Mutating a nanobody against a bacterial transcriptional regulator

The starting design was a 118-residue nanobody that lay against a bacterial transcriptional regulator using all three CDR loops and part of its framework.

Target sequence: MKARIGIASEELVRKYILDISGGKIKHVEGMPNIWFTSLTELSQVLTNDNIKLLNMLSHERSNSVVKLAEITDRSVEELSISIEKLTSKGFVRIEICGNEERLTAIYTSFEFLVGKELETIL

Starting nanobody: QVQLVESGGGMVQPGGSLRLSCAASGFLIRYYGMSWVRRAPGKGPEWVSTIDALTGTTNYADSVKGRFTISRDNAKNTLYLQMNSLKPEDTALYYCAAHQGYEIEIHWGQGTQVTVSS

The two are predicted to dock like this:
Amino acid sequence: MKARIGIASEELVRKYILDISGGKIKHVEGMPNIWFTSLTELSQVLTNDNIKLLNMLSHERSNSVVKLAEITDRSVEELSISIEKLTSKGFVRIEICGNEERLTAIYTSFEFLVGKELETIL
Amino acid sequence: QVQLVESGGGMVQPGGSLRLSCAASGFLIRYYGMSWVRRAPGKGPEWVSTIDALTGTTNYADSVKGRFTISRDNAKNTLYLQMNSLKPEDTALYYCAAHQGYEIEIHWGQGTQVTVSS
């Protein structure tokens, strides 16, 4: 599934989302569904390594941090930090299945929306 | 099933305090951005406060800054809003919300009523 990523201030994005939730406006098809406040913030979350993790999650049958650590030959601690960043921004969902946490990649491909089009809608 | 249940609302005189709670079930709040949003009579939703999923950083609307404090207890899976120095303008139905990033779909509770009047 493709994420539509936009850059805008937290205040503007919050207003847009609340106006949709309150029924004041409807979501415009093609508008971003993931938001960052800067390209710097974006680059800290969507690193090359983190994009590889998203792709691995979309193809792997086992979706745990321990299994990813085995597959990537990386520490659980290092991967946990990356997974928390991706989860906090909506790229990964963590579900509780019994005593296990299961990871799901929500998005594995990305479209960046910048410039004048966003200004006219926000 | 995902569920958010707010409590702690009530009637209070101006200058008083209330503490709202939001108990979550079906998911772990530690993985979500958590917010308080309020609706005053005849008005649309107004953002009040947010606590970030990853950093725990808190942010407040200017109208409540210095008077309200958002917090959470991940072990109890519960979000809180401490409201001090309440004003009649704070009268509203208060909702908690769980979100990942700025998703279009936000999980909402049913709300708890706060009424500030003499």
């Amino acid at each position: 599934m493709k994420a539509r990523i936009g850059i805008a201030s937290e205040e503007l994005v919050r207003k847009y989302i609340l106006d949709i939730s309150g029924g004041k406006i409807k979501h415009v098809e093609g508008m971003p569904n993931i938001w960052f406040t800067s390209l710097t913030e974006l680059s800290q979350v969507l690193t090359n390594d983190n994009i590889k993790l998203l792709n691995m999650l979309s193809h792997e049958r086992s979706n745990s941090v321990v299994k990813l650590a085995e597959i990537t030959d990386r520490s659980v601690e290092e991967l946990s930090i990356s997974i928390e960043k991706l989860t906090s921004k909506g790229f990964v969902r963590i579900e509780i299945c019994g005593n296990e946490e299961r990871l799901t990649a929500i998005y594995t491909s990305f479209e960046f929306l910048v410039g004048k089009e966003l200004e006219t809608i926000l | 099933q995902v569920q958010l249940v707010e409590s702690g609302g009530g009637m209070v005189q101006p200058g008083g305090s209330l503490r709202l709670s939001c108990a979550a079930s079906g998911f772990l709040i530690r993985y979500y951005g958590m917010s308080w949003v309020r609706r005053a009579p005849g008005k649309g939703p107004e953002w009040v406060s947010t606590i970030d999923a990853l950093t725990g950083t808190t942010n407040y609307a200017d109208s409540v800054k210095g008077r309200f404090t958002i917090s959470r207890d991940n072990a109890k899976n519960t979000l809180y809003l401490q409201m001090n120095s309440l004003k009649p303008e704070d009268t509203a139905l208060y909702y908690c919300a769980a979100h990942q990033g700025y998703e279009i779909e936000i999980h909402w509770g049913q709300g708890t009523q706060v009424t500030v009047s003499s």

Numbering is sequential along each chain and follows no antibody scheme. The binder's CDR1 and CDR2 met the target helix carrying E84, K85 and T87, with CDR1 also reaching strand residues I94, I96 and E101. CDR3 hydrogen bonded to the target backbone at T87, S88 and V92 and extended to a second helix bearing E10, V13 and I17. There, binder framework residues V37, P45 and W47 covered target R14, L18 and G22.

All structures and effects were computed rather than measured, by comparing predicted interfaces. Each variant was made from the best design so far, called the template, and judged against it.

The first variant was Y31F+L54Q+E103I. Binder Y31 had rested on target T87 and I94 and hydrogen bonded to E101, L54 had lain on target E84 and K85, and E103 had grazed target I17 and N33. The prediction hardly moved. F31 lacked the hydrogen bond but added target E84, Q54 added target S88, and I103 met target I34, so gains may have offset the loss.

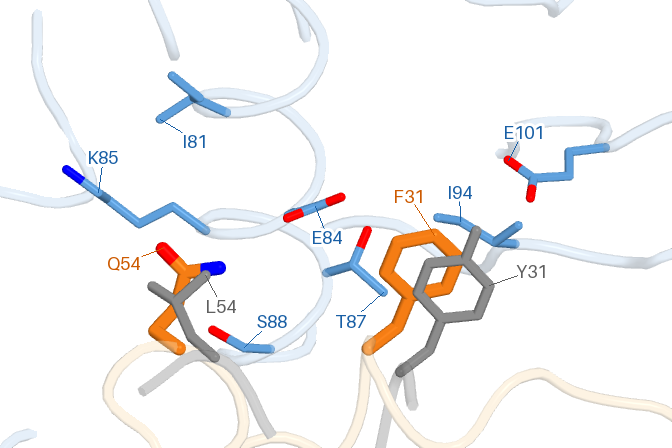
Y31F and L54Q near target E84, K85, T87 and I94, with old side chains gray, new ones orange and target residues blue. In every panel, a dashed line is a polar contact in that particular model; some don't hold up in repeat predictions, and the text doesn't count them.

Y31K+Y102F+I104L changed the same CDR1 tyrosine and two CDR3 residues. Binder Y102 had hydrogen bonded to target E10 while contacting V13 and W35, and I104 had touched target H27. This variant came out behind in the prediction. It could not be placed reliably, so no particular contact explains the loss.

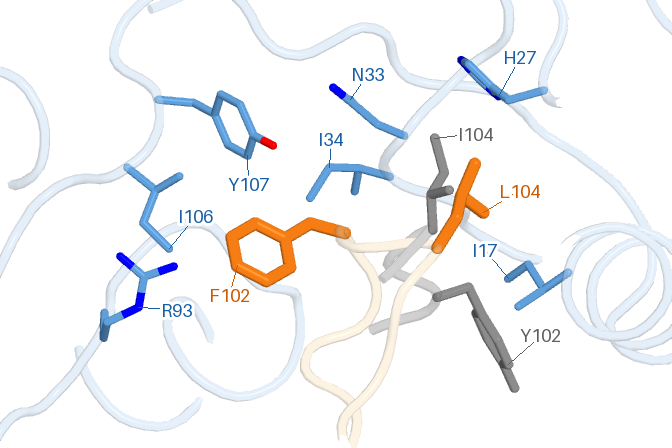
Y102F and I104L laid onto the template's pose, with target I17, H27, N33 and I34.

I104V alone shortened the side chain that touched target H27. It was predicted to be harmless. Valine found no consistent partner, suggesting that the histidine contact was dispensable.

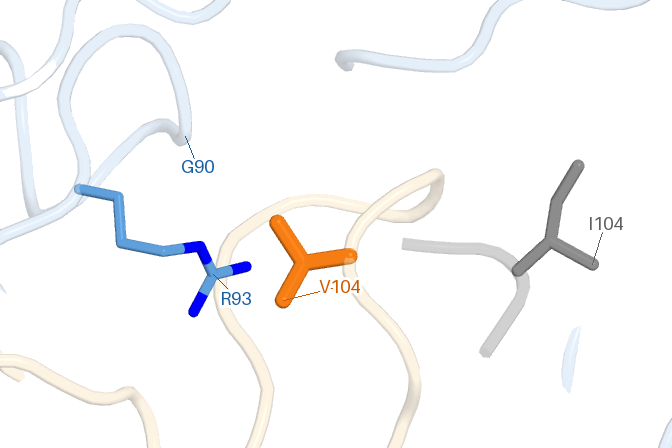
I104V with target G90 and R93, the old binder laid onto the new pose.

L54M replaced the CDR2 leucine lying on target E84 and K85. The modelled interaction stayed about the same. Methionine touched only E84, but probably offered a comparable nonpolar surface.

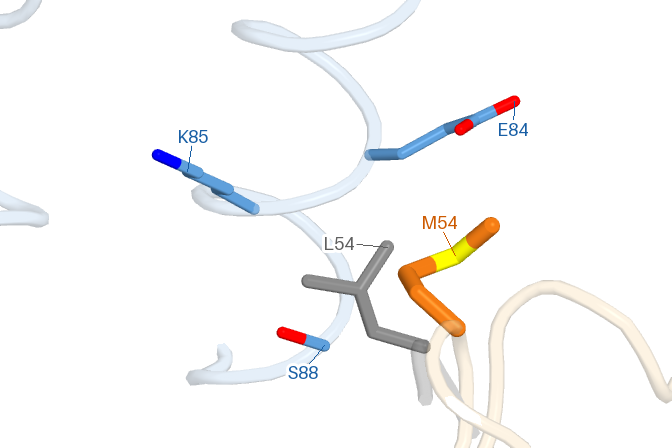
L54M beside target E84, K85 and S88.

L28R+Y31L+I104V altered the leucine on target I96, the tyrosine on target T87, I94 and E101, and the isoleucine on target H27. The modelled interaction got stronger, and this variant became the template. Binder R28 formed a salt bridge with target E101, L31 settled against target E84 and T87, and V104 brushed target N33 and Y107. Elsewhere, binder L54 left target K85, and binder D52 approached the like-charged target E10. Since I104V alone had been neutral, the CDR1 pair probably mattered, although its two mutations were not separated.

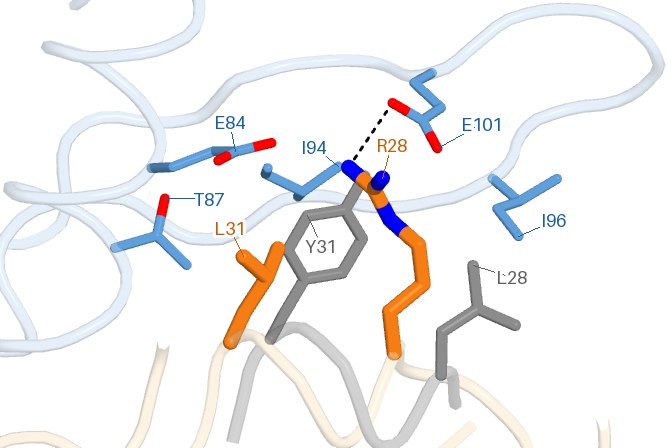
Y31L and L28R with target E84, T87, I94, I96 and E101.

I106V trimmed the CDR3 residue resting on target I17. The prediction was essentially unchanged. Valine only grazed I17, and binder P45 lost contact with target L18, so this patch appeared to tolerate some loosening.

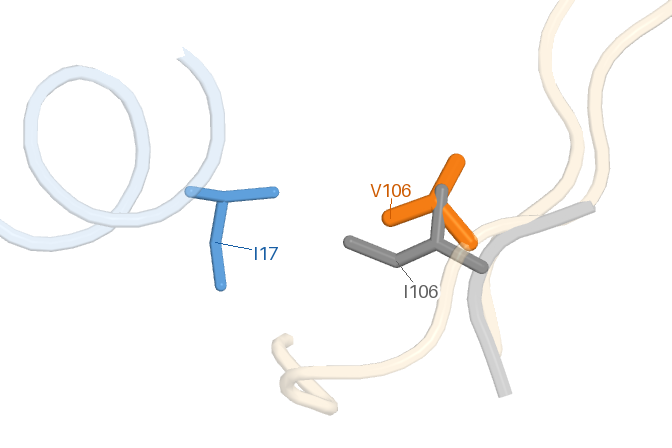
I106V beside target I17.

In R30Y+L31E+L54I, all three original residues had touched target E84: R30 through a salt bridge, L31 together with target T87, and L54 together with target S88. The combination was predicted to diminish binding severely, and it gave no dependable pose. Removing a positive charge and adding a negative one near E84 could have turned attraction into repulsion.

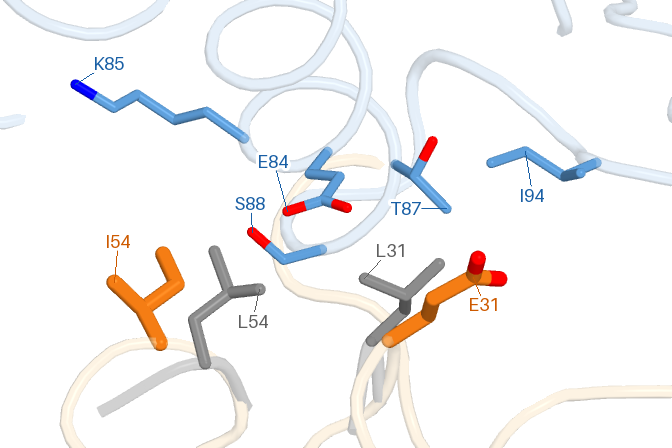
L54I and L31E laid onto the template's pose, near target E84, K85, T87 and S88.

L54A cut the side chain on target E84 and S88 down to a methyl group. It fell far behind in the prediction. Alanine scarcely reached S88, and the loss came even though binder D52 no longer sat near target E10. Position 54 seemed to need enough bulk to cover the helix surface.

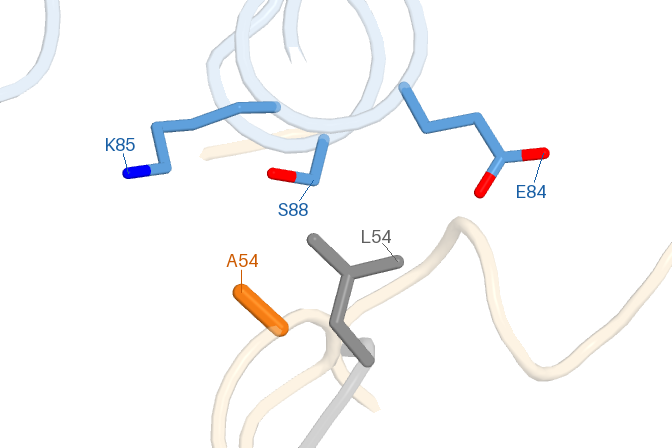
L54A facing target E84, K85 and S88.

E103S exchanged a CDR3 glutamate that, in this template, lay against target I17 and N33. The mutation was predicted to boost binding and was carried forward. Serine hydrogen bonded to the backbone of target N33, and new backbone-to-backbone bonds joined binder Y102 to target W35 and binder V104 to target N33. A small polar residue probably let the loop pair with the target chain as neighbouring strands do, while removing a charge from beside the nonpolar I17.

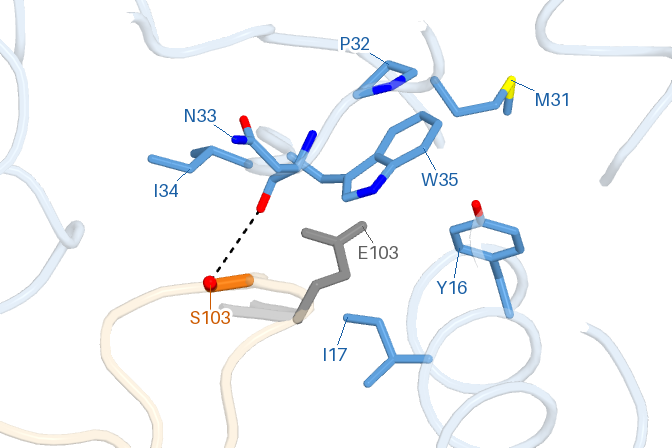
E103S among target I17, P32, N33, I34 and W35.

D52E lengthened a CDR2 residue that had no stable target contact. It made no real difference to the prediction. Glutamate kept the same charge and likewise found no partner.

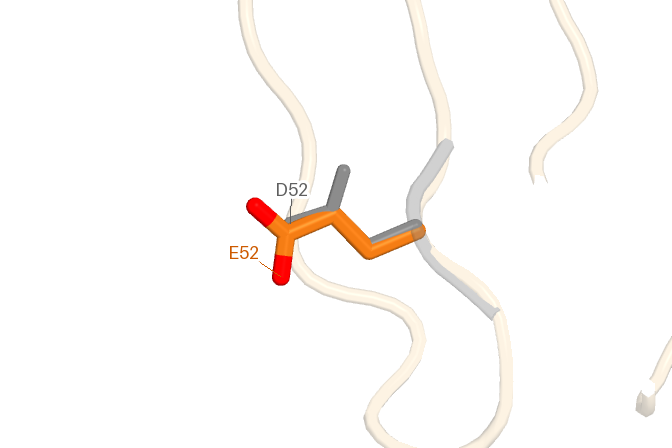
D52E, with no target residue near enough to draw.

A53Q enlarged the CDR2 alanine sitting on target S88. The modelled interaction got much weaker. Glutamine still touched S88, so the contacts do not explain the drop, though a tight space may have suited only a small residue.

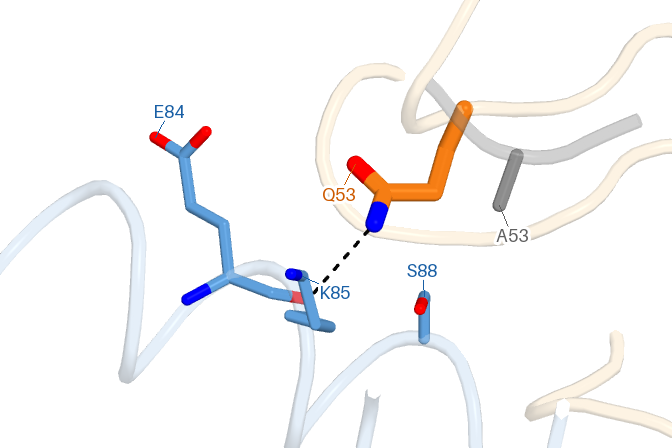
A53Q beside target E84, K85 and S88.

G26F put a ring on a CDR1 glycine at the fringe of target I94 and I96. It came out level with the template in the prediction. Phenylalanine remained just as marginal, apparently adding no useful packing, and binder S103 lost its bond to target N33.

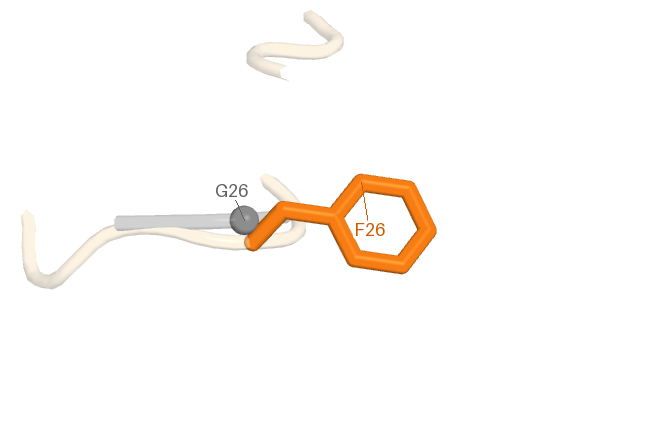
G26F, with no target residue within drawing range.

G26I+A53H+Q100D changed that glycine, the alanine on target S88, and the CDR3 glutamine that touched target G90 and hydrogen bonded to the backbone of T87 and V92. Together they were predicted to be very harmful, and no trustworthy pose emerged. Aspartate cannot donate hydrogen bonds as glutamine does, and histidine may have crowded position 53, but the blame cannot be divided.

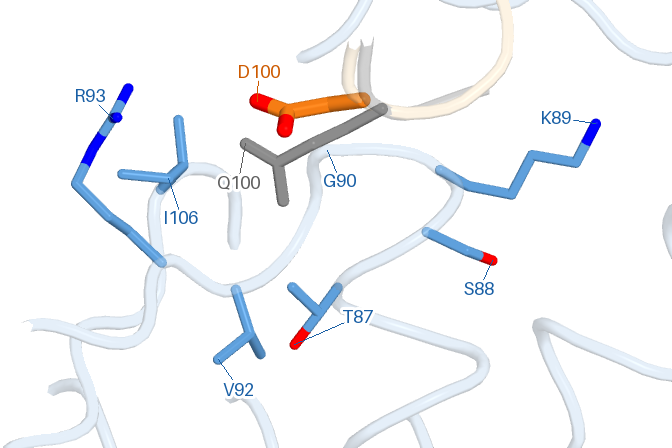
Q100D with target T87, S88, G90 and V92.

L54R put a positive charge where leucine had covered target E84 and S88. Predicted binding dropped sharply. Arginine touched both residues and also target K85, while binder S103 lost its bond to target N33. Its length, or its charge so near a lysine, may have outweighed any attraction to E84.

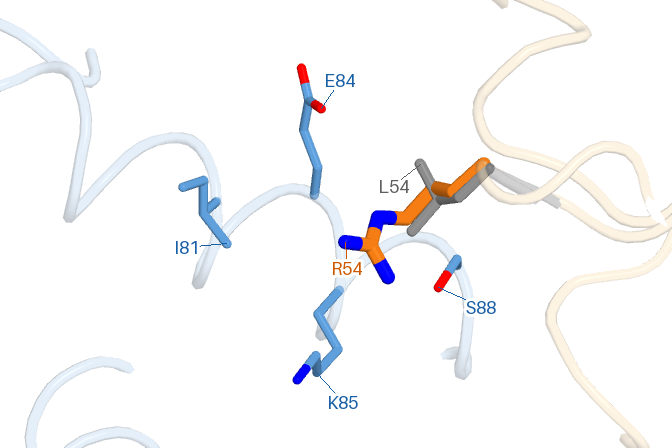
L54R near target I81, E84, K85 and S88.

L54I swapped the same leucine, on target E84 and S88, for its isomer. This was harmless in the prediction. Isoleucine kept both contacts, consistent with a preference for medium-sized, uncharged side chains. It also suggested that the earlier loss with R30Y+L31E+L54I arose in CDR1.

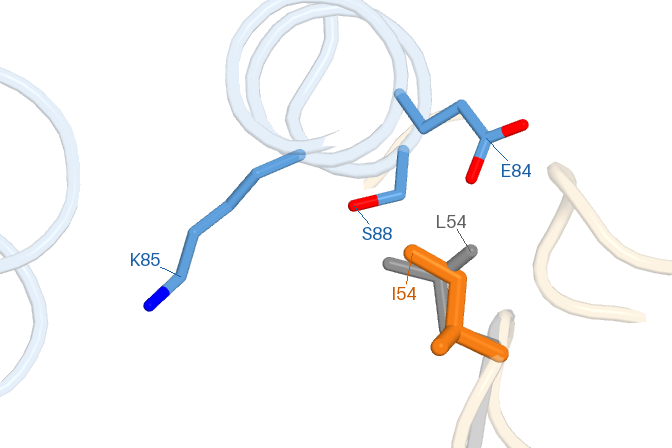
L54I against target E84, K85 and S88.

F27E replaced a CDR1 phenylalanine that only skimmed target I96. The variant came out far behind in the prediction. Glutamate made a similarly faint contact with target I94, which explains little. The ring may have supported the loop from within, as aromatic residues here often do in nanobodies.

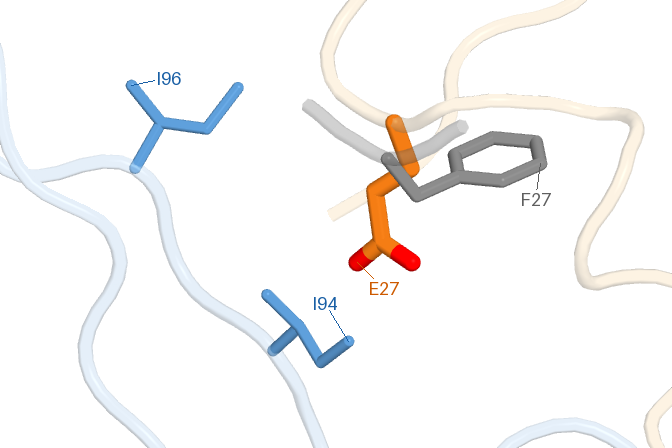
F27E near target I94 and I96.

F27Y+L54D+S103L altered that phenylalanine, the leucine on target E84 and S88, and the serine bonded to target N33. The modelled interaction became far weaker. Binder D54 and E105 formed salt bridges with target K85 and R93 respectively, L103 lay on target R14 and I17, and Y27 had no lasting contact. However, binder L31 left target T87, A53 left target S88, and Y102 lost its hydrogen bond to target E10. The new charge pairs apparently could not repay that wider disruption.

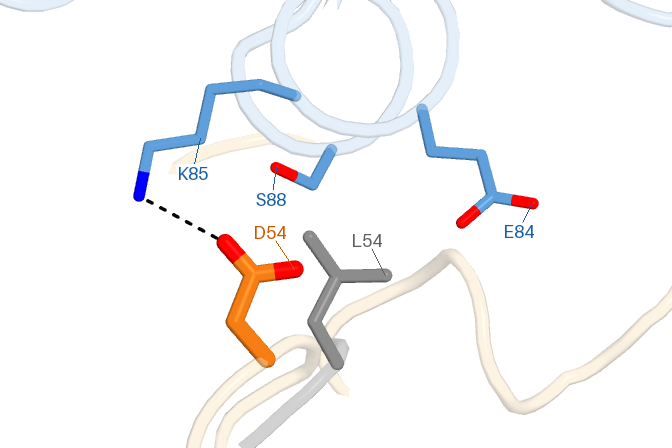
L54D with target E84, K85 and S88.

F27Y+Y32R+L54Y changed the phenylalanine near target I96, a CDR1 tyrosine without a regular target partner, and the leucine on target E84 and S88. It was predicted to diminish binding greatly. Its placement was uncertain, so a disturbed CDR1 and excess bulk at position 54 are only possible causes.

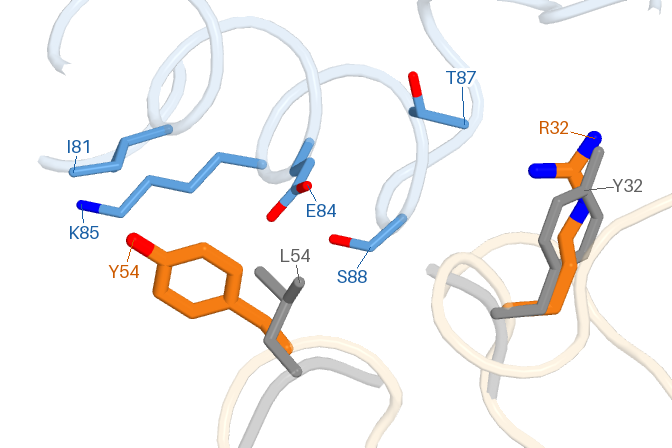
L54Y and Y32R laid onto the template's pose, near target E84, K85, T87 and S88.

The best design overall carried L28R+Y31L+E103S+I104V. It came out far ahead of the start in the prediction, with a confidently modelled interface.

Final nanobody: QVQLVESGGGMVQPGGSLRLSCAASGFRIRLYGMSWVRRAPGKGPEWVSTIDALTGTTNYADSVKGRFTISRDNAKNTLYLQMNSLKPEDTALYYCAAHQGYSVEIHWGQGTQVTVSS

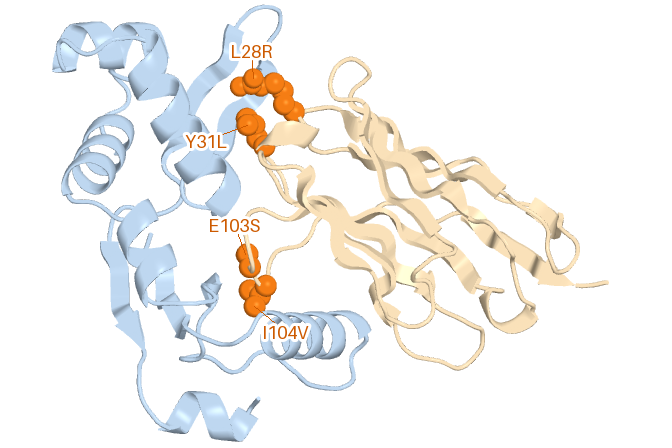
The whole final complex, with the target pale blue, the binder pale orange and side chains that differ from the start as orange spheres.

Against this target, the predictions favored a CDR3 that hydrogen bonded to the target's backbone. Binder Q100 and G101 held target T87, S88 and V92, Y102 engaged target E10, V13 and W35, and a small polar S103 joined V104 in bonding to target N33. In CDR1, the favored design had arginines at 28 and 30 facing target E101 and E84, with leucine at 31. In CDR2, the predictions preferred a small residue at 53 and a medium, uncharged one such as leucine or isoleucine at 54. Nonpolar binder residues V37, P45, W47 and I106 covered the target helix from R14 to G22.

The predictions argued against glutamine at 53, alanine or arginine at 54, and an acid in place of the ring at 27. Combinations that removed binder R30, Q100 or Y102 also fared poorly, so these are best kept, although none was changed alone.